Binder design against a bacterial nucleotidyltransferase

The target is a bacterial polymerase beta nucleotidyltransferase domain-containing protein.

Target sequence: MERADLQKFIDDYCAGRSEIVACCLFGSYAAGKQRKGSDVDVAFLLDASVPRSHYFDQRLLYHNDLARLLRLDIHPVIMNDAGEVLLEQILGKGVTIFNRDPQQLSRFRAIRLAMIAEFAPYRNRMEEVLFRKYKEDPVHG

Starting minibinder sequence: SSGLTEEEIQELAEISIEQLRRFSGQIDDVVKFIIEVLSQKMDREELREFFKLVDEMTGGEFGVSLLDVFERF

Predicted structure:
């Protein structure tokens, strides 16, 4: 399935669901590097009125609906509770394919990308400790 | 087991506390982030012990147990 056709189907699906503010394609399909059998990575921004307790059920619903509609393996993510590492991938390298509320999406992006940037030095320092190489000497067992 | 030394765990705790202090209005976001980063090497039991250590080192400074926040995720 061509990306333009995929985008059209997902756009129509999202348009029919008022709780969906925006949808981003990420991963291989966003990069144009998808292969036969690749998962379609799709991230949804839900309206602020949706309680966090509903996110699991909404993710499952989108998975089942889109898998049936597209006949592809679907990996849905709810952006509202995604971690900063995953959001960097979605917001930094993803493609927006549906946007009901450009102002709400723009604010979410601005806040979360700023947080990612502010947290980056702490991630770098923690990863330095986690993966620290000491003197390189293969003789030690 | 992560294979991290006590010194390395102490360093990670100090970095984490610095971040928590700087972003004290966003404690849940910071704890979730620390979990994401440290999970690259620590399993859940090690993370639990890590947040116990952070609580000991901070003495309730944030008005909430960071271990309790961790357990919600």
């Amino acid at each position: 399935m061509e990306r333009a056709d995929l985008q059209k189907f997902i756009d129509d699906y999202c348009a029919g669901r008022s709780e969906i503010v925006a949808c981003c394609l990420f991963g291989s399909y966003a990069a144009g590097k998808q292969r036969k059998g690749s998962d379609v990575d799709v991230a949804f921004l839900l309206d602020a009125s949706v309680p966090r307790s509903h996110y699991f059920d909404q993710r499952l619903l989108y998975h089942n609906d889109l898998a049936r509609l597209l006949r592809l393996d679907i990996h849905p993510v709810i952006m509202n509770d995604a971690g900063e590492v995953l959001l960097e991938q979605i917001l930094g390298k993803g493609v927006t394919i549906f946007n009901r509320d450009p102002q709400q999406l723009s604010r979410f992006r601005a806040i979360r990308l700023a947080m990612i940037a502010e947290f980056a030095p702490y991630r770098n320092r923690m990863e330095e400790v986690l993966f620290r190489k000491y003197k390189e000497d293969p003789v030690h067992g | 087991s992560s294979g991290l030394t006590e010194e390395e765990i102490q360093e990670l705790a100090e970095i984490s506390i610095e971040q928590l202090r700087r972003f004290s209005g966003q404690i849940d976001d910071v704890v979730k982030f620390i979990i994401e980063v440290l999970s690259q090497k620590m399993d859940r039991e090690e993370l639990r012990e890590f947040f116990k250590l952070v609580d000991e080192m901070t003495g309730g400074e944030f008005g909430v147990s960071l271990l309790d926040v961790f357990e919600r995720f």

Every structure and binding outcome here is predicted by computation, and none is measured.

Problem: How does the starting binder fare with Q19F in its first helix and Q40K in its second?

Solution: It ranks better and becomes the working design. Binder Gln19 touches only target Tyr122, whereas the phenylalanine ring also reaches Glu118 and Phe119. Binder Lys40 turns a hydrogen bond with target Glu127 into a salt bridge and stays against Phe131. Either the broader packing or the charge pairing could explain the gain.

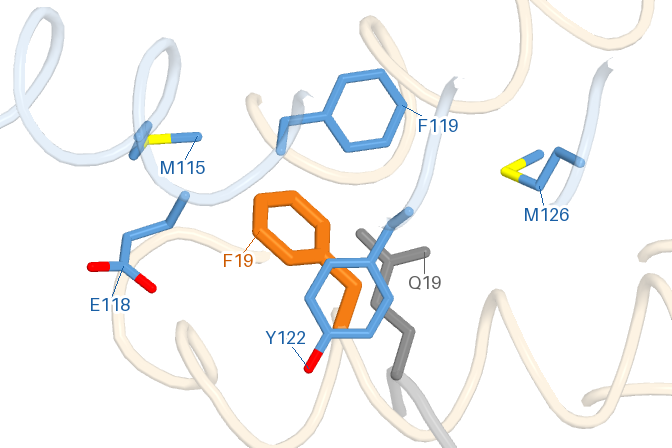
Q19F near target Glu118, Phe119 and Tyr122, with the old side chain gray, the new one orange and target residues blue. Throughout, dashed lines are the polar contacts of just the one model drawn; the description keeps to bonds found in a majority of the models.

Problem: What do E8R in the first helix and D29G in the second do?

Solution: The design ranks better, and both replacements join the working design. Binder Arg8 gives up glutamate's hydrogen bond to target Tyr134 but keeps Val129, lies along Arg132 and bonds to its backbone, despite their like charges. Binder Gly29 loses a salt bridge with target Arg112 and most contact with Met115. The contacts leave the source of the gain unclear.

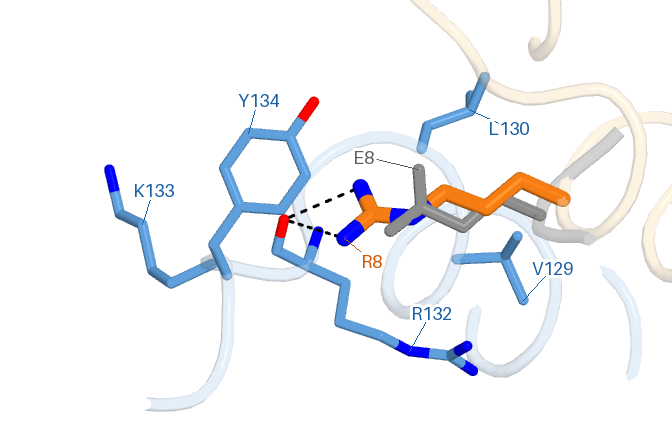
E8R beside target Val129, Arg132 and Tyr134.

Problem: How does the binder respond to S16T in the first helix and F73R at the C-terminus?

Solution: It ranks about the same, so the working design stands. Serine and threonine at binder position 16 both just graze target Met126. Binder Phe73 rests against target Arg52 and Asp81; arginine pairs with Asp81 but sits near the positive Arg52, so attraction and repulsion may cancel.

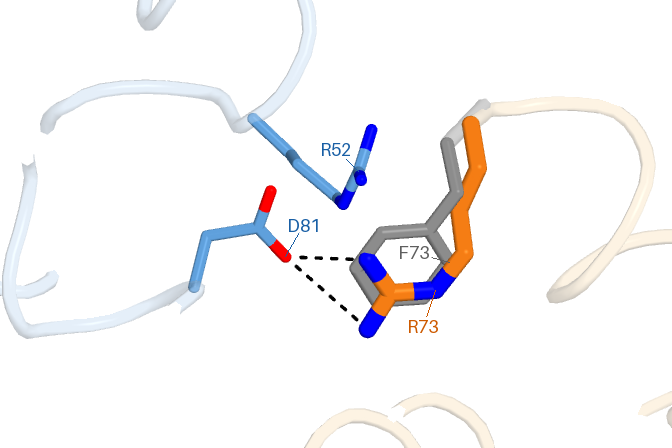
F73R with target Arg52 and Asp81.

Problem: What follows from K40R and K41F, neighbors in the second helix?

Solution: This design ranks far worse and is dropped. Binder Arg40 keeps the salt bridge with target Glu127, but leaves Phe131 and approaches Arg123, which may repel it. Binder Phe41 touches the same target residues as lysine, Leu130 and Phe131, so the ring finds no new partner.

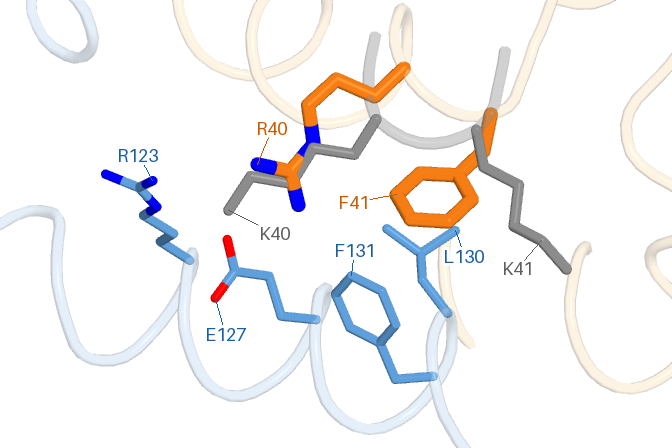
K41F and K40R near target Arg123, Glu127, Leu130 and Phe131.

Problem: Where does the binder rank with F19I and the second-helix replacement L38E?

Solution: Far worse, and neither is kept. Binder Ile19 retains target Tyr122 but loses Glu118 and Phe119. Binder Leu38 lies against target Met126 and Leu130, while glutamate holds only Met126. Both the reduced packing and the charge beside a hydrophobic surface are plausible costs.

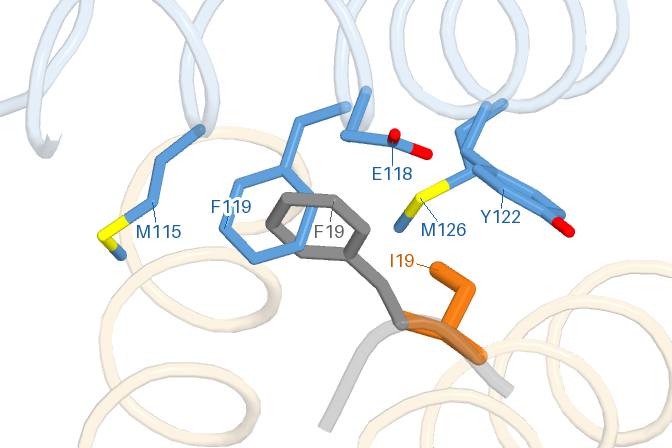
F19I among target Glu118, Phe119 and Tyr122.

Problem: What happens with I15R in the first helix and F73Y?

Solution: The pair ranks far worse and is discarded. Binder Ile15 spans target Tyr122, Arg125 and Met126, but arginine meets only Arg125, and the salt bridge from binder Glu18 to that residue disappears. A positive side chain probably suits this site poorly. Binder Tyr73 also loses steady contact with the target.

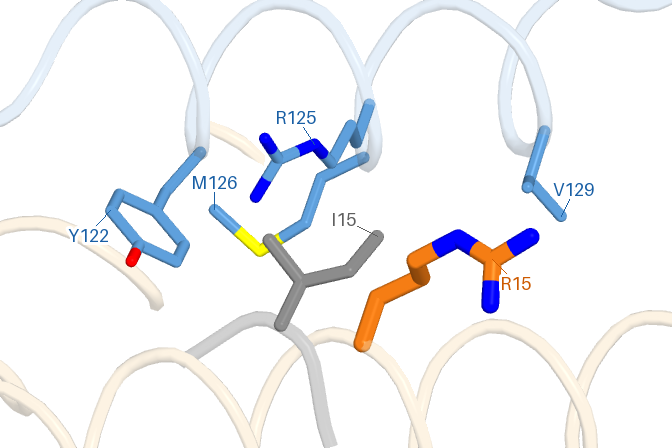
I15R near target Tyr122, Arg125 and Met126.

Problem: How do R8M and F19W, both in the first helix, affect the design?

Solution: It ranks far worse, leaving the working design unchanged. Binder Met8 keeps target Val129 but loses Arg132, backbone hydrogen bond included. Binder Trp19 trades target Glu118 for Arg123 and Met126, while binder Phe23 leaves target Ala114 and Met115. The larger ring touches more, yet may crowd its neighbors out of place.

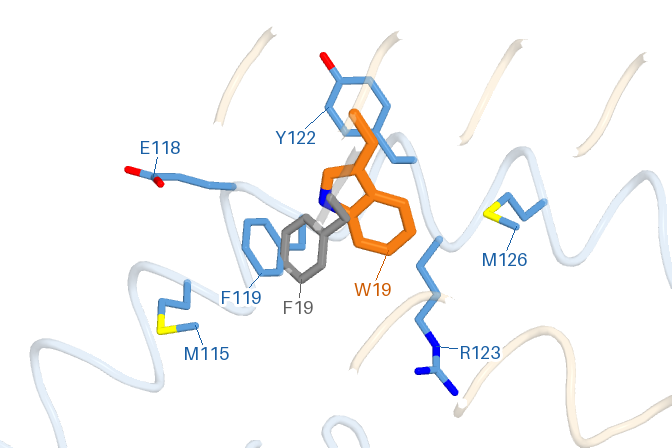
F19W with target Phe119, Tyr122, Arg123 and Met126.

Problem: What comes of Q26R, in the loop after the first helix, and D28E in the second helix?

Solution: A far worse ranking, so both are set aside. Binder Gln26 lies against target Ile111 and Met115 and hydrogen-bonds to Arg112. Arginine, perhaps repelled by Arg112, instead meets Phe119 and pairs with Glu118, which loses its salt bridge to binder Arg22. Binder Glu28 has the same charge as aspartate but fails to keep its bridge to target Arg52.

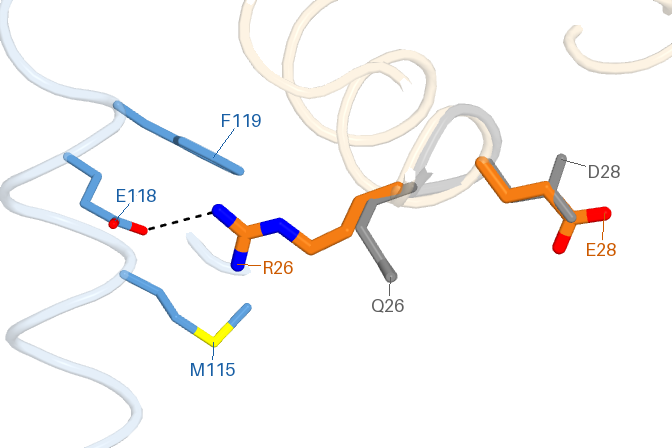
Q26R and D28E, with the old binder laid onto the new pose and target Met115, Glu118 and Phe119 drawn.

Problem: How does the design do with L4F in the N-terminal loop and E11V in the first helix?

Solution: It ranks far worse and is not kept. Either residue at binder position 4 touches target Leu130. Binder Val11 stays against target Val129 but cannot form glutamate's salt bridge with Arg132, and binder Arg8 loses its packing there too. That loss may outweigh relief from the like charge of target Glu128.

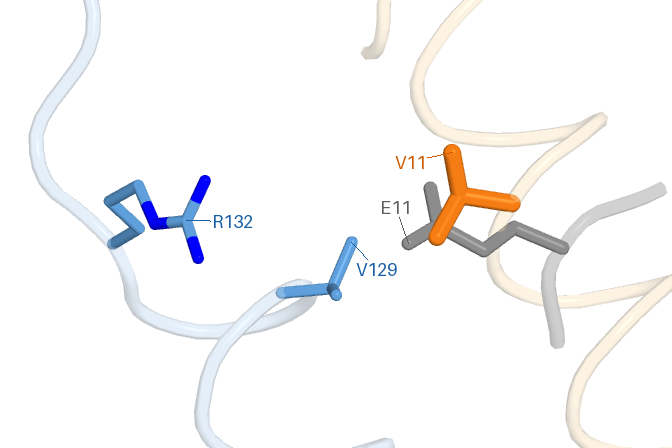
E11V beside target Val129 and Arg132.

Problem: What is the effect of E11G with K32R in the second helix?

Solution: The design ranks far worse, and neither replacement carries forward. Binder Gly11 has no side chain to reach target Val129 or Arg132, and glycine tends to weaken helices. Binder Lys32 rests on target Ala82 and Gly83; arginine instead bonds with Asp81, but comes near the positive Arg52 and Arg112. Either replacement could be costly.

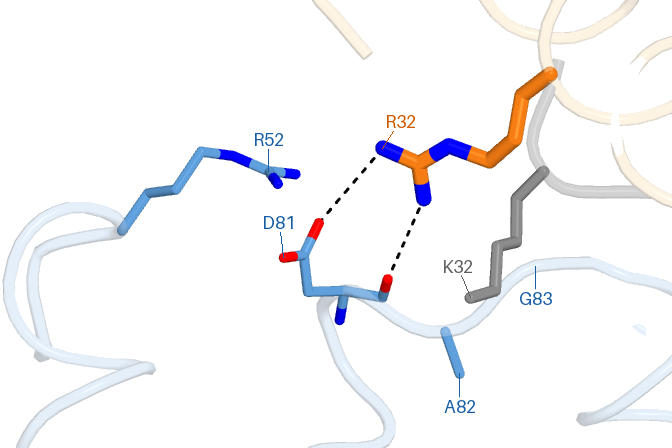
K32R near target Arg52, Asp81, Ala82 and Gly83.

Problem: How do F19L and F73N compare with the working design?

Solution: They rank far worse and are dropped. Binder Leu19 keeps target Phe119 and Tyr122 but misses Glu118, and binder Phe23 again leaves target Ala114 and Met115. Binder Asn73 loses target Asp81 and only brushes Arg52. Hydrophobicity alone may not suffice at position 19, though the terminal replacement clouds that inference.

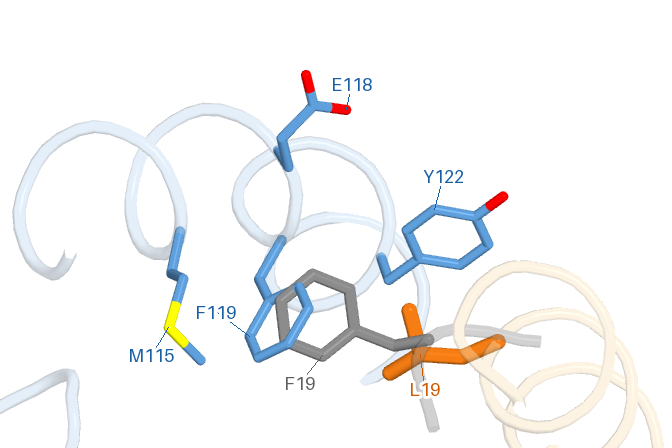
F19L with target Glu118, Phe119 and Tyr122.

Problem: What results from R8Y and the second-helix replacement F33I?

Solution: The result ranks far worse, so the working design stays. Binder Phe33 nestles among target Gly83, Glu84, Leu87, Met115, Ile116 and Phe119. Isoleucine reaches only Glu84 and Phe119, probably leaving this pocket underfilled. Binder Tyr8 still lies against target Val129 and Arg132 but lacks the backbone hydrogen bond.

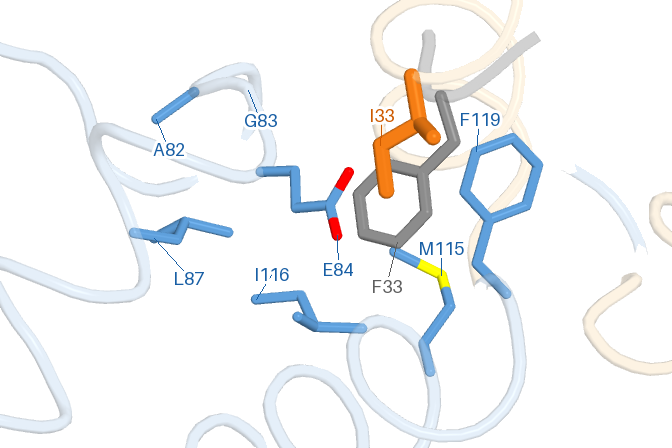
F33I among target Glu84, Leu87, Met115, Ile116 and Phe119.

Problem: How does the binder fare with the loop replacements G3A and Q26E?

Solution: It ranks about level, and neither is adopted. Binder position 3 has no steady target contact either way. Binder Glu26, shaped much like glutamine, keeps target Ile111 and Met115 and turns the hydrogen bond with Arg112 into a salt bridge. The charge appears tolerated, without evident benefit.

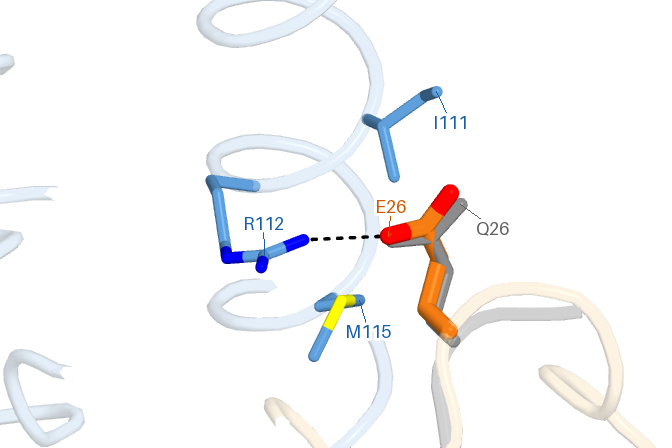
Q26E beside target Ile111, Arg112 and Met115.

Problem: What happens when F19K and F33Q make two aromatic positions polar?

Solution: The design ranks far worse and is discarded. Binder Lys19 touches target Phe119 and Tyr122 but forms no salt bridge with Glu118, which also loses binder Arg22. Binder Gln33 keeps only target Glu84 and Phe119. Flexible polar chains probably cover these largely hydrophobic sites less well than rings.

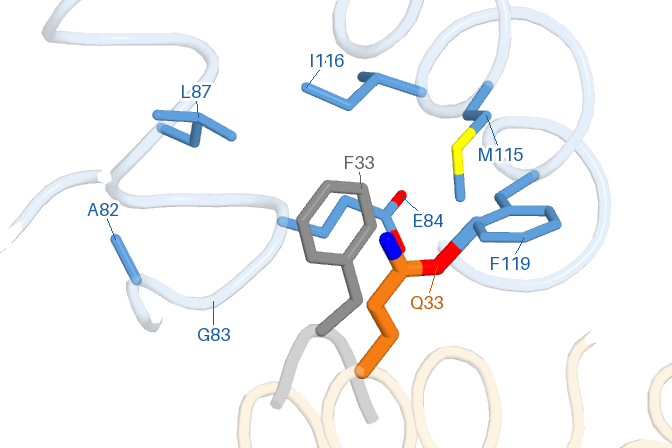
F33Q near target Glu84, Leu87, Ile116 and Phe119.

Problem: What do E11I and E18I do on the first helix?

Solution: They rank far worse and are not kept. The glutamates at binder positions 11 and 18 pair with target Arg132 and Arg125, respectively. Without them the binder adopts a different pose, with Ile11 against target Glu84 and Phe119 and Ile18 skimming Val85. The salt bridges may help set the helix's position.

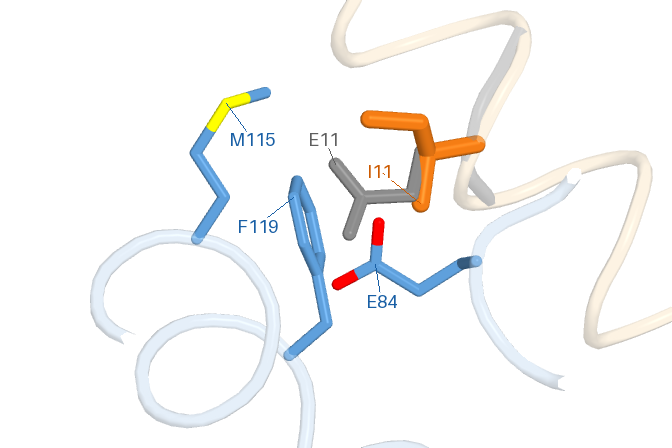
E11I, with the old binder laid onto the new pose and target Glu84, Met115 and Phe119 drawn.

Problem: Where do I15M and L38V leave the design?

Solution: It ranks about the same, and the working design is retained. Binder Met15 keeps target Arg125 and Met126 and swaps Tyr122 for Val129, so its hydrophobic coverage is similar. The shorter binder Val38 hardly reaches target Met126 and Leu130, suggesting that tight packing there is dispensable.

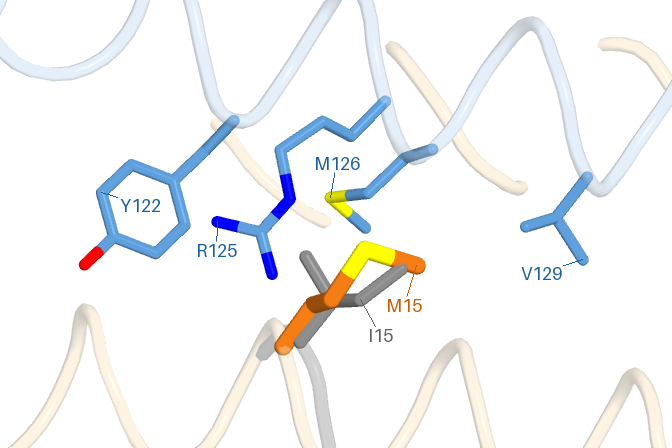
I15M among target Tyr122, Arg125, Met126 and Val129.

Problem: How does the binder respond to R8K and to R72M in its fourth helix?

Solution: The ranking is essentially unchanged, and neither is adopted. Binder Lys8, long and able to donate hydrogen bonds like arginine, lies against target Val129 and Arg132 and bonds to both backbones. Binder Met72 settles against target Arg52 and Ser53, where arginine only grazes Arg52, with no apparent gain.

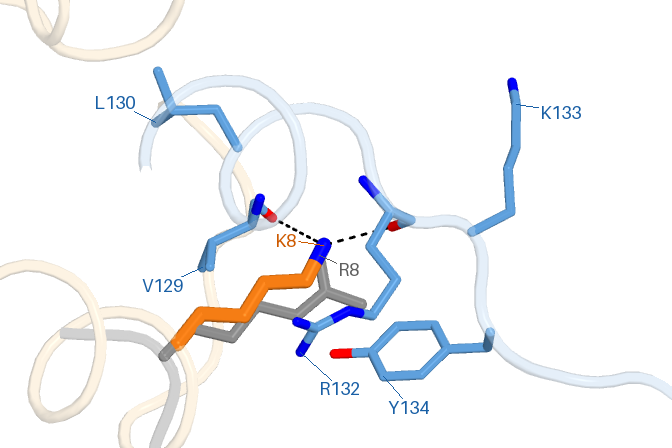
R8K beside target Val129 and Arg132.

Problem: What follows from two tyrosines, F19Y and L38Y?

Solution: The design ranks about even, so the working design stands. Binder Tyr19 keeps target Phe119 and Tyr122, loses Glu118 and hydrogen-bonds to the Met115 backbone. This suggests that the six-membered ring matters more than touching Glu118. Binder Tyr38 covers target Met126 and Leu130 as leucine does.

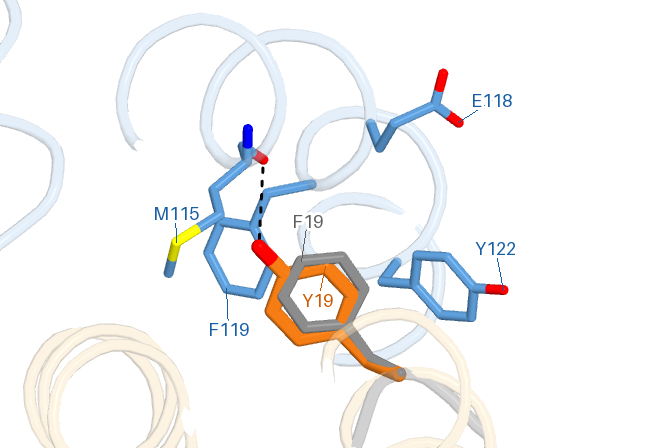
F19Y with target Met115, Phe119 and Tyr122.

Problem: How does the design fare with the loop replacement F23Y and with F33D?

Solution: It ranks far worse, and both are dropped. Binder Tyr23 loses target Ala114, keeps Met115 and adds a hydrogen bond to Glu118. Binder Asp33 bonds to target Arg112 and the Glu84 backbone, but sits near Glu84's negative charge and abandons Leu87, Met115 and Ile116. Binder Glu36 also loses its hydrogen bond to target Glu84. The new polar bonds probably cannot make up for the vacated pocket.

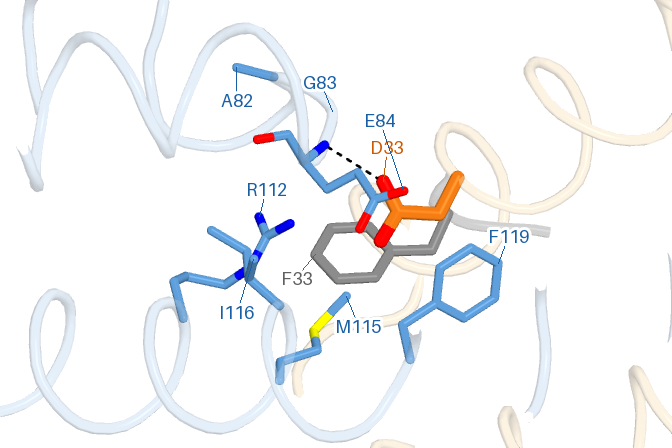
F33D near target Glu84, Arg112, Met115 and Phe119.

The best design overall carries E8R, Q19F, D29G and Q40K. It ranks far better than the start, and its interface is predicted with confidence.

Final sequence: SSGLTEERIQELAEISIEFLRRFSGQIDGVVKFIIEVLSKKMDREELREFFKLVDEMTGGEFGVSLLDVFERF

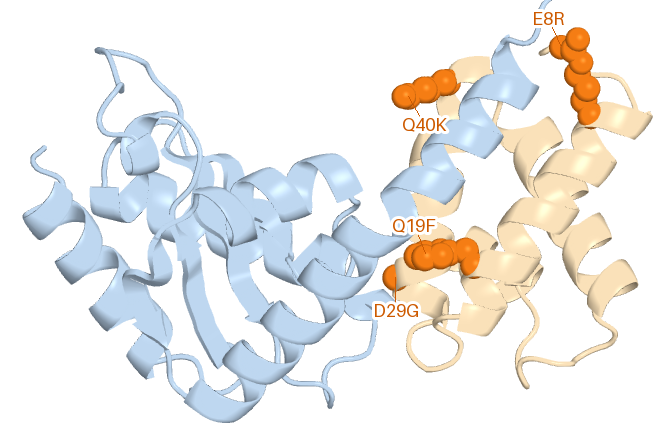
The whole final complex, with the target pale blue, the binder pale orange and side chains that differ from the start as orange spheres.

Because every design pairs two replacements, preferences at single positions are inferences. The predictions favor a hydrophobic center, with binder Phe33 filling the pocket by target Leu87, Met115, Ile116 and Phe119, and phenylalanine or tyrosine at binder position 19 against target Phe119 and Tyr122. Binder Leu12, Val37 and isoleucine or methionine at 15 extend the cover over target Met126. Binder position 38 accepts uncharged side chains of varied size.

Around that center, the predictions favor binder Glu11, Glu18, Asp28 and Lys40 opposite target Arg132, Arg125, Arg52 and Glu127, respectively. They also favor arginine or lysine at binder position 8, bonding to the target's Arg132 backbone, and glutamine or glutamate at 26, facing target Arg112.

The replacements to avoid, judging by the designs predicted to fare worst, are smaller or polar side chains at binder position 33, aliphatic residues, lysine or tryptophan at 19, arginine at 15 or 26, glutamate at 38, and any loss of Glu11.